# Replacements in a nanobody against an ORF6N domain-containing protein

The target was an ORF6N domain-containing protein from Clostridioides difficile.

Target sequence: MNNLQVIERNNERVLTTQQLADVYETEIRNISNNFNNNKERFIEGKHYFCLQGDDLRAFKRDSYDIGIAPNVNKLYLWTERGANRHCKILDTDKAWEQFDNLEETYFKVKQQKPSCIEDVLRESYELLNNRFGVDLHRRLINKRRKMAEEGVSESKREKVNNLDVIQDDKKLIEGYVAIVKDMALKYGISSDLSKNCNN

Starting nanobody: EVQLVESGGGLVQPGGSLTLSCAASGFTVSTSAMAWYRQAPGKKRELVAGVIASGIIRYMDSVKGRFTISRDNAKNSVYLQMNSLRAEDTAVYYCAATVYYAPGRDERYWGQGTLVTVSS

Predicted starting complex, target first:
């Protein structure tokens, strides 16, 4: 619904306490209490940054639609390491189910690998092309062309991706599953890769 | 006297790139909050990107991954690298600064603006 500003420090995504609470599907109070009760487990500069004083005033002035109350005098920004530490302590069903996917929220705008899911997907398609002697890009173009001939809207045609092409061929399905399993072992990526990266 | 001078605007085709520059004088960029705003015809001025003195950066969602704000302390300047430009990015772009004179006492300054037109 609301446009979420992207907040970064040192080319890394950071989250407000509200944003972190949303990811873990919990209340702000639970994040705040977890921090207050476990302060010795969190290091400023590594797990969080605290904005106050003139920095907070400037942040509020050049921010729109963030939902920061006017009388707030401190704002915590959580790094990926800080969010992971909250996850370990909070023990929420959603936090544990989303633990491996939290990295997508913290991926840097600039290229840092090997944790980028998009790069892993690209590698998987290259491996499939090479091992099976196919050209997924050409098949995708042909699939979209056929959809256009059948009267499918441009919006729907643009959502078709390489996974849809693979699903059309049983041999490719079996080969792709094997490749994804091998890559999951290599990169430690969960079996949810195909669900989270299906674009 | 505080001055902000933008440059680098122009006409570019969709998918193209531009680098906007904001040369600052009368204050130190590295200890100030710097931002780029834009205003399209008939619309309100909106934040594009900003960086506060401590280095926290913000981008509006629609420019995420396409635009990059940076500072150059040696040249006392701030930049906006704009890639993958779209027609909706057409606007006058303004450099803005918040300069701190004392705790809780700051002032806001604006440049004159530089026009960016994205058109075939």
């Amino acid at each position: 619904m609301n446009n979420l500003q992207v907040i970064e420090r040192n080319n890394e995504r950071v989250l407000t306490t509200q944003q972190l609470a949303d990811v873990y599907e919990t209340e702000i109070r639970n994040i705040s209490n977890n921090f207050n009760n476990n302060k010795e487990r969190f290091i400023e500069g590594k797990h969080y940054f605290c904005l106050q004083g003139d920095d907070l005033r400037a942040f509020k002035r050049d921010s729109y639609d963030i939902g920061i109350a006017p009388n707030v005098n401190k704002l915590y920004l959580w790094t990926e390491r800080g969010a992971n530490r909250h996850c370990k302590i909070l023990d929420t069903d959603k936090a544990w189910e989303q633990f491996d996917n939290l990295e997508e929220t913290y991926f840097k705008v600039k290229q840092q690998k090997p944790s980028c899911i998009e790069d892993v997907l690209r590698e998987s398609y290259e491996l499939l092309n090479n091992r099976f002697g196919v050209d997924l890009h050409r098949r995708l173009i042909n699939k979209r062309r056929k959809m256009a001939e059948e009267g499918v809207s441009e919006s729907k045609r643009e959502k078709v991706n390489n996974l849809d092409v693979i699903q059309d061929d049983k041999k490719l399905i079996e080969g792709y599953v094997a490749i994804v399993k091998d890559m999951a072992l290599k990169y430690g990526i969960s079996s949810d890769l195909s669900k989270n990266c299906n674009n | 006297e505080v001055q902000l001078v933008e440059s680098g605007g122009g006409l570019v085709q969709p998918g193209g790139s531009l680098t906007l520059s904001c040369a600052a004088s009368g204050f130190t960029v590295s200890t100030s909050a710097m931002a780029w705003y834009r205003q399209a015809p008939g619309k309100k001025r909106e934040l594009v990107a900003g960086v506060i003195a401590s280095g926290i950066i913000r981008y509006m969602d629609s420019v995420k991954g396409r635009f990059t704000i940076s500072r150059d302390n040696a040249k006392n300047s701030v930049y906006l690298q704009m890639n993958s430009l779209r027609a909706e990015d057409t606007a006058v772009y303004y450099c803005a600064a918040t300069v701190y004179y004392a705790p809780g006492r700051d002032e806001r300054y604006w440049g004159q603006g530089t026009l960016v037109t994205v058109s075939s």

Every structure and binding effect described here was predicted by computation, not measured.

1. The starting nanobody was the reference, the design to beat. The first mutant changed its alanine 33 to arginine and arginine 58 to histidine. Ala33, in CDR1, grazed target Ala58; Arg58, in CDR2, touched target Asp62 and hydrogen-bonded to target Ser63 and the Phe59 backbone. The calculation strongly disfavored the pair. No reliable complex emerged, perhaps because arginine needed more room than position 33 offered.

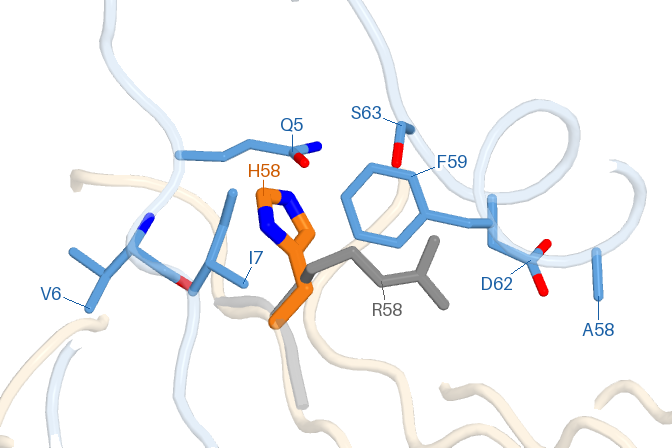
Arginine 58 to histidine, overlaid on the reference near target Phe59, Asp62 and Ser63, with the old side chain gray, the new orange and target residues blue. These views use one predicted model apiece and draw its polar contacts as dashes; the text follows the consensus of the predictions, so the two can differ.

2. Next came isoleucine 56 to valine and glycine 104 to leucine. Ile56, in CDR2, rested against target Arg9, Phe59 and Leu77; Gly104, in CDR3, made backbone hydrogen bonds with target Asp54 and Arg57. The modelled interaction got weaker, and the binder's placement became uncertain. Reduced hydrophobic packing or a less flexible loop could have been responsible.

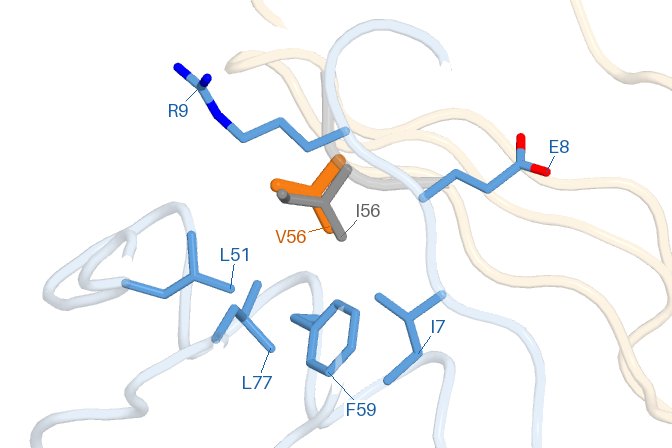
Isoleucine 56 to valine, beside target Arg9, Phe59 and Leu77.

3. This mutant changed glycine 55 to tyrosine and arginine 108 to glutamate. Gly55, in CDR2, brushed target Glu8 and Arg9; Arg108, in CDR3, lay against target Arg61 and formed a salt bridge with target Asp62. The replacements were predicted to be very damaging and gave no dependable structure. Reversing the charge plausibly turned attraction to Asp62 into repulsion, though tyrosine may also have interfered.

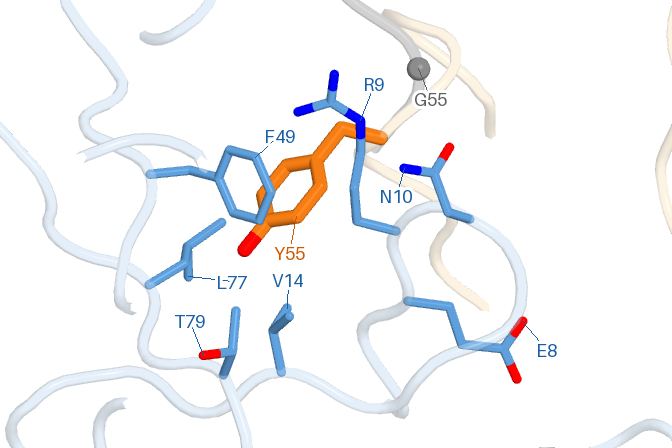
Glycine 55 to tyrosine, overlaid on the reference near target Glu8, Arg9 and Phe49.

4. Alanine 33 to tyrosine and glycine 55 to glutamate enlarged two residues that had only skimmed the target, at Ala58 and at Glu8 and Arg9 respectively. The calculation disfavored this mutant. Its contacts could not be assigned, so crowding remained only a guess.

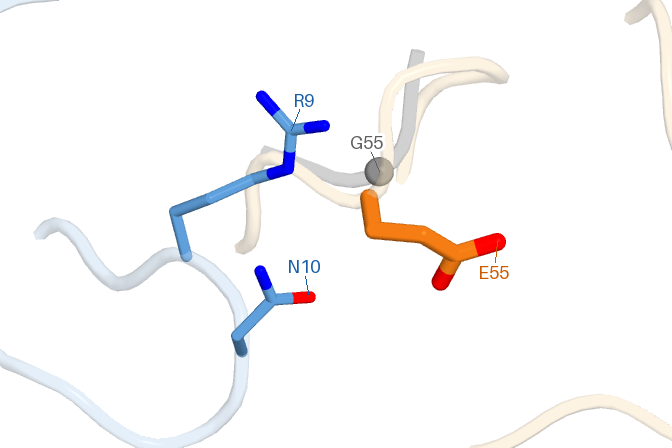
Glycine 55 to glutamate, overlaid on the reference near target Arg9 and Asn10.

5. Glycine 55 to aspartate, beside target Glu8 and Arg9, accompanied arginine 58 to isoleucine, which removed the side chain bonded to target Phe59 and Ser63. The pair was predicted to be tolerated, with little change, and the reference stayed. Asp55 remained peripheral, Ile58 lay against target Gln5, Phe59 and Asp62, and binder Gly104 lost both hydrogen bonds. Packing may have offset the missing polar contacts.

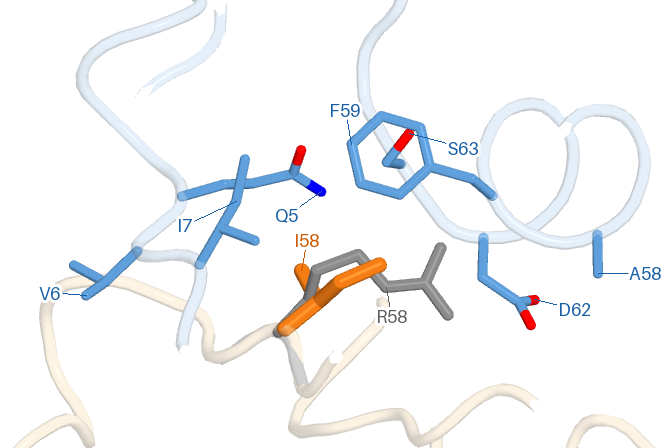
Arginine 58 to isoleucine, beside target Gln5, Phe59 and Asp62.

6. Isoleucine 56 to aspartate altered the contact with target Arg9, Phe59 and Leu77, and glycine 104 to glutamate the one with target Asp54 and Arg57. The modelled interaction got much weaker, with no credible arrangement. One acid presumably faced a hydrophobic patch, while the other may have been repelled by Asp54.

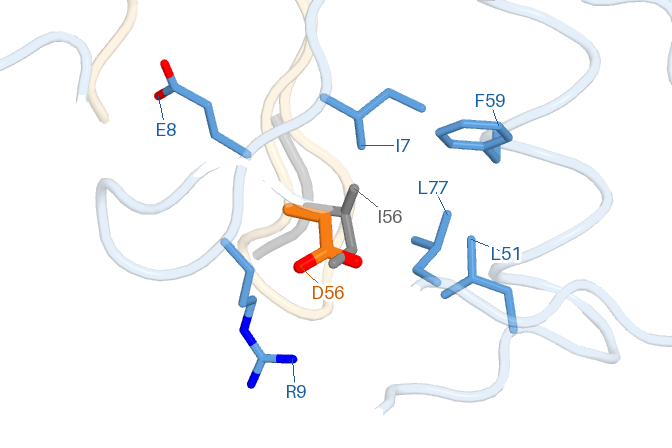
Isoleucine 56 to aspartate, overlaid on the reference near target Arg9, Phe59 and Leu77.

7. Glycine 55 to methionine was paired with arginine 105 to glutamate, in CDR3. The glycine lightly touched target Glu8 and Arg9, and the arginine just reached target Arg57. This mutant was heavily disfavored by the calculation and could not be placed reliably. Such faint original contacts did not explain the loss.

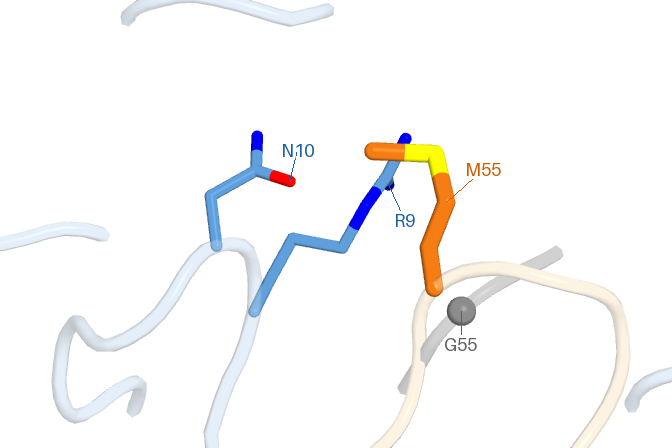
Glycine 55 to methionine, overlaid on the reference near target Arg9 and Asn10.

8. Alanine 53 to tyrosine and glycine 55 to tryptophan put aromatic rings into CDR2, where the old residues had grazed target Asp55, Glu8 and Arg9. The combination was predicted to be severely damaging. No trustworthy complex resulted, possibly because the loop could not accommodate so much bulk.

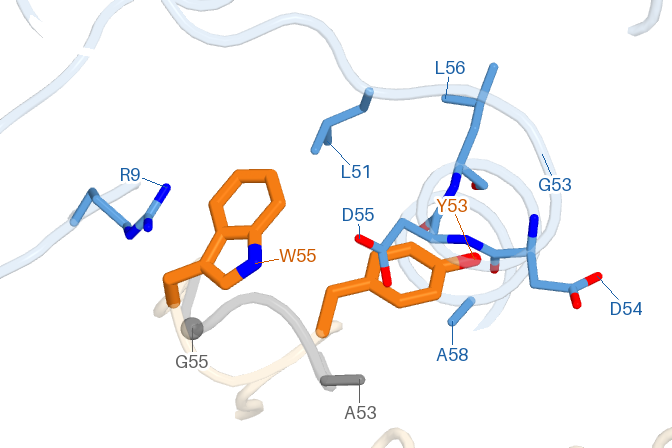
Alanine 53 to tyrosine and glycine 55 to tryptophan, overlaid on the reference near target Arg9, Leu51 and Asp55.

9. Here the replacements were serine 54 to threonine and aspartate 106 to serine. Ser54, in CDR2, hydrogen-bonded to target Asp55; Asp106, in CDR3, formed salt bridges with target Arg57 and Arg61, despite the nearby target Asp54. The modelled interaction got weaker. Thr54 instead made a backbone hydrogen bond with target Arg9, Ser106 scarcely reached Arg61, and binder Gly104 lost its bond to Arg57. The missing salt bridges were a plausible cause, though not tested alone.

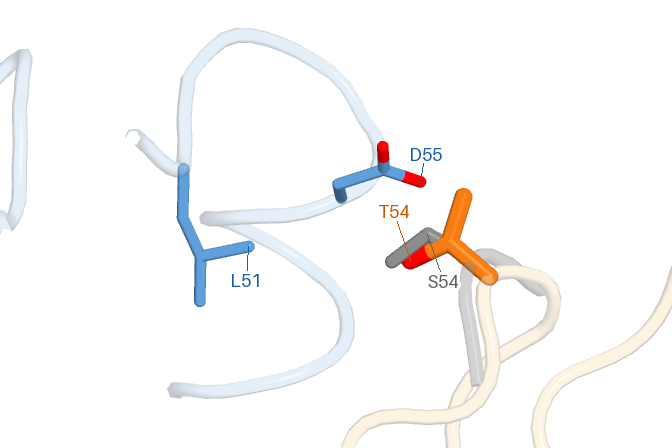
Serine 54 to threonine, beside target Leu51 and Asp55.

10. Arginine 58 to isoleucine returned, now with tyrosine 59 to tryptophan. Arg58 contacted target Phe59, Asp62 and Ser63; its CDR2 neighbor Tyr59 paired backbones with target Val6 and leaned on target Glu8. The mutant was predicted to be advantageous and became the reference. Ile58 nestled against target Gln5, Phe59, Asp62 and Ser63. Trp59 kept the tyrosine's contacts, adding packing with Val6 and a hydrogen bond to Glu8, while binder Gly104 lost its bond to target Arg57. The larger ring may have covered this target strand better, but its contribution was not isolated.

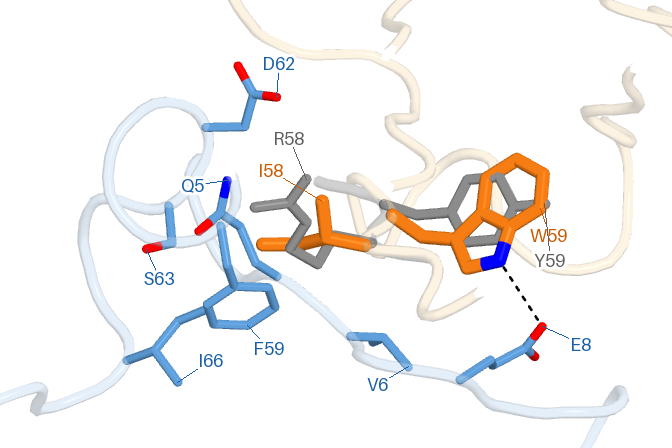
Arginine 58 to isoleucine and tyrosine 59 to tryptophan, beside target Gln5, Val6, Glu8 and Phe59.

11. Isoleucine 52 to threonine and isoleucine 57 to valine shortened two CDR2 side chains. Ile52 touched target Leu51, Asp55, Ala58 and Phe59; Ile57 paired backbones with target Glu8. The calculation favored the mutant, and both replacements were carried forward. Thr52 retained the Phe59 contact and hydrogen-bonded to Asp55, while Val57 preserved the pairing. Binder Ala53 and Leu47 gained backbone hydrogen bonds with target Asp55 and Tyr64 respectively. Smaller side chains perhaps let the loop settle closer.

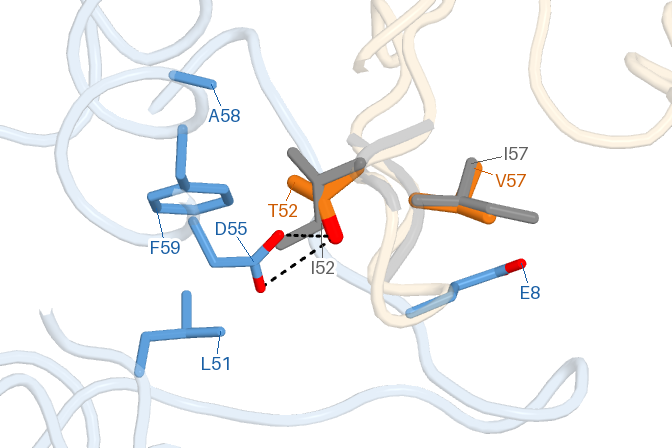
Isoleucine 52 to threonine and isoleucine 57 to valine, beside target Glu8, Asp55 and Phe59.

12. This mutant combined alanine 33 to serine with serine 54 to threonine. Ala33 brushed target Ala58; Ser54 now hydrogen-bonded to target Asp55 and had backbone bonds with it and target Arg9. The pair was predicted to be damaging. Ser33 made only glancing contacts, Thr54 held Asp55 but lost Arg9, and binder Lys64 left target Val6. Both mutants containing Thr54 had been disfavored, suggesting that its branching suited this loop poorly.

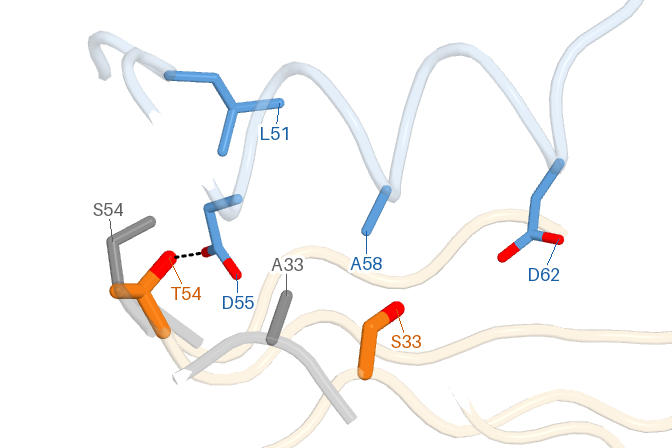
Alanine 33 to serine and serine 54 to threonine, beside target Asp55, Ala58 and Asp62.

13. Alanine 53 to serine came with serine 54 to asparagine. Both old residues had backbone hydrogen bonds with target Asp55; Ser54 added a side-chain bond to it and a backbone bond with target Arg9. The modelled interaction got stronger, making this the reference. The backbone bonds persisted, and Ser53 supplied a side-chain bond to Asp55 as binder positions 52 and 54 gave up theirs. Binder Thr52 and Tyr100 gained packing against target Leu51 and Asp55 respectively, though two framework contacts disappeared. Position 53 may have offered a better angle toward the aspartate, but either replacement could have helped.

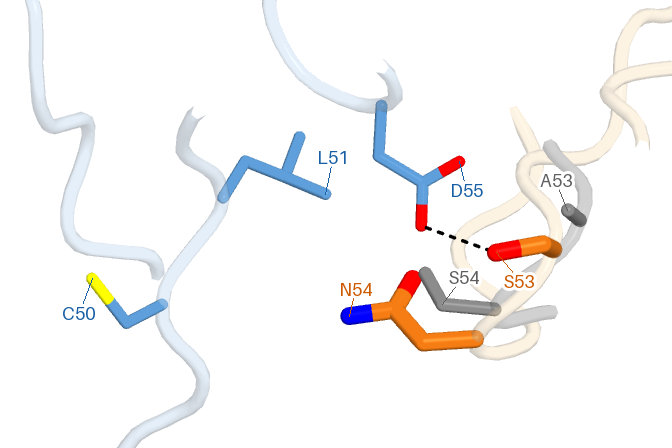
Alanine 53 to serine and serine 54 to asparagine, beside target Cys50, Leu51 and Asp55.

14. Tryptophan 59 to tyrosine was joined by glycine 104 to phenylalanine. Trp59 hydrogen-bonded with target Val6 and Glu8, and Gly104 with target Asp54. The calculation strongly disfavored the mutant and left its contacts unresolved. Tyrosine had supported a complex earlier, so suspicion fell more on position 104, where every replacement had accompanied a predicted loss.

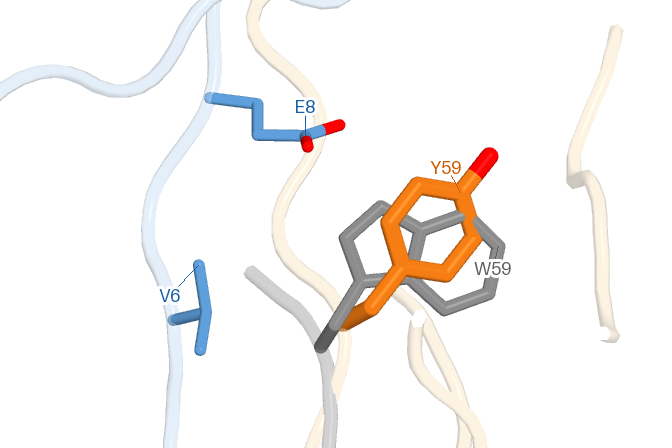
Tryptophan 59 to tyrosine, overlaid on the reference near target Val6 and Glu8.

15. Threonine 52 to isoleucine was combined with threonine 98 to methionine. Thr52 lay against target Leu51, Asp55 and Phe59, and Thr98, in CDR3, against target Ala58. The modelled interaction got far weaker, with no convincing placement. Methionine may have crowded the target helix, or isoleucine, accommodated earlier, may no longer have fitted the altered CDR2.

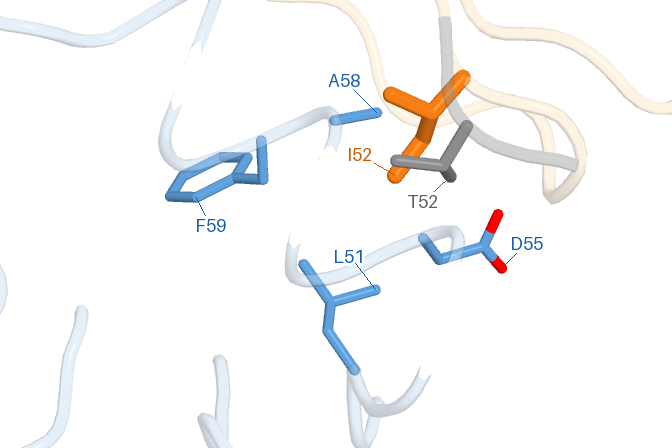
Threonine 52 to isoleucine, beside target Leu51, Asp55, Ala58 and Phe59.

Mutant 13 was the best design, greatly favored over the start by the calculation and with a confidently predicted interface. Its new residues were Thr52, Ser53, Asn54, Val57, Ile58 and Trp59.

Final nanobody: EVQLVESGGGLVQPGGSLTLSCAASGFTVSTSAMAWYRQAPGKKRELVAGVTSNGIVIWMDSVKGRFTISRDNAKNSVYLQMNSLRAEDTAVYYCAATVYYAPGRDERYWGQGTLVTVSS

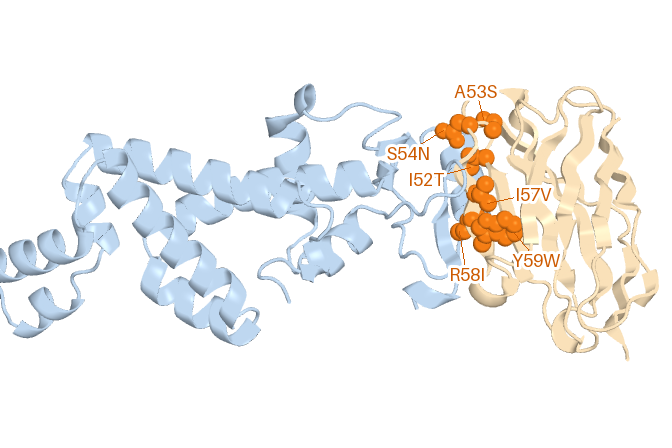
The final complex, with the target pale blue, the binder pale orange and side chains that differ from the start as orange spheres.

The predictions favored a binder whose backbone paired with target Leu4, Val6 and Glu8, through binder Asp61, Trp59 and Val57, with the tryptophan and binder Lys64 also engaging Glu8. They favored hydrophobic side chains at binder positions 56 and 58 around target Phe59, and compact polar ones at 52 to 54 around target Asp55. The preferred designs kept complementary charges: binder Asp106 facing target Arg57 and Arg61, and binder Arg108 facing target Asp62, which also hydrogen-bonded to binder Tyr37.

Disfavored mutants carried bulk at binder positions 33, 53, 55, 98 or 104, threonine at 54, valine or aspartate at 56, or lost or reversed charges in CDR3. Because replacements always came in pairs, each of these single-position preferences remained an inference.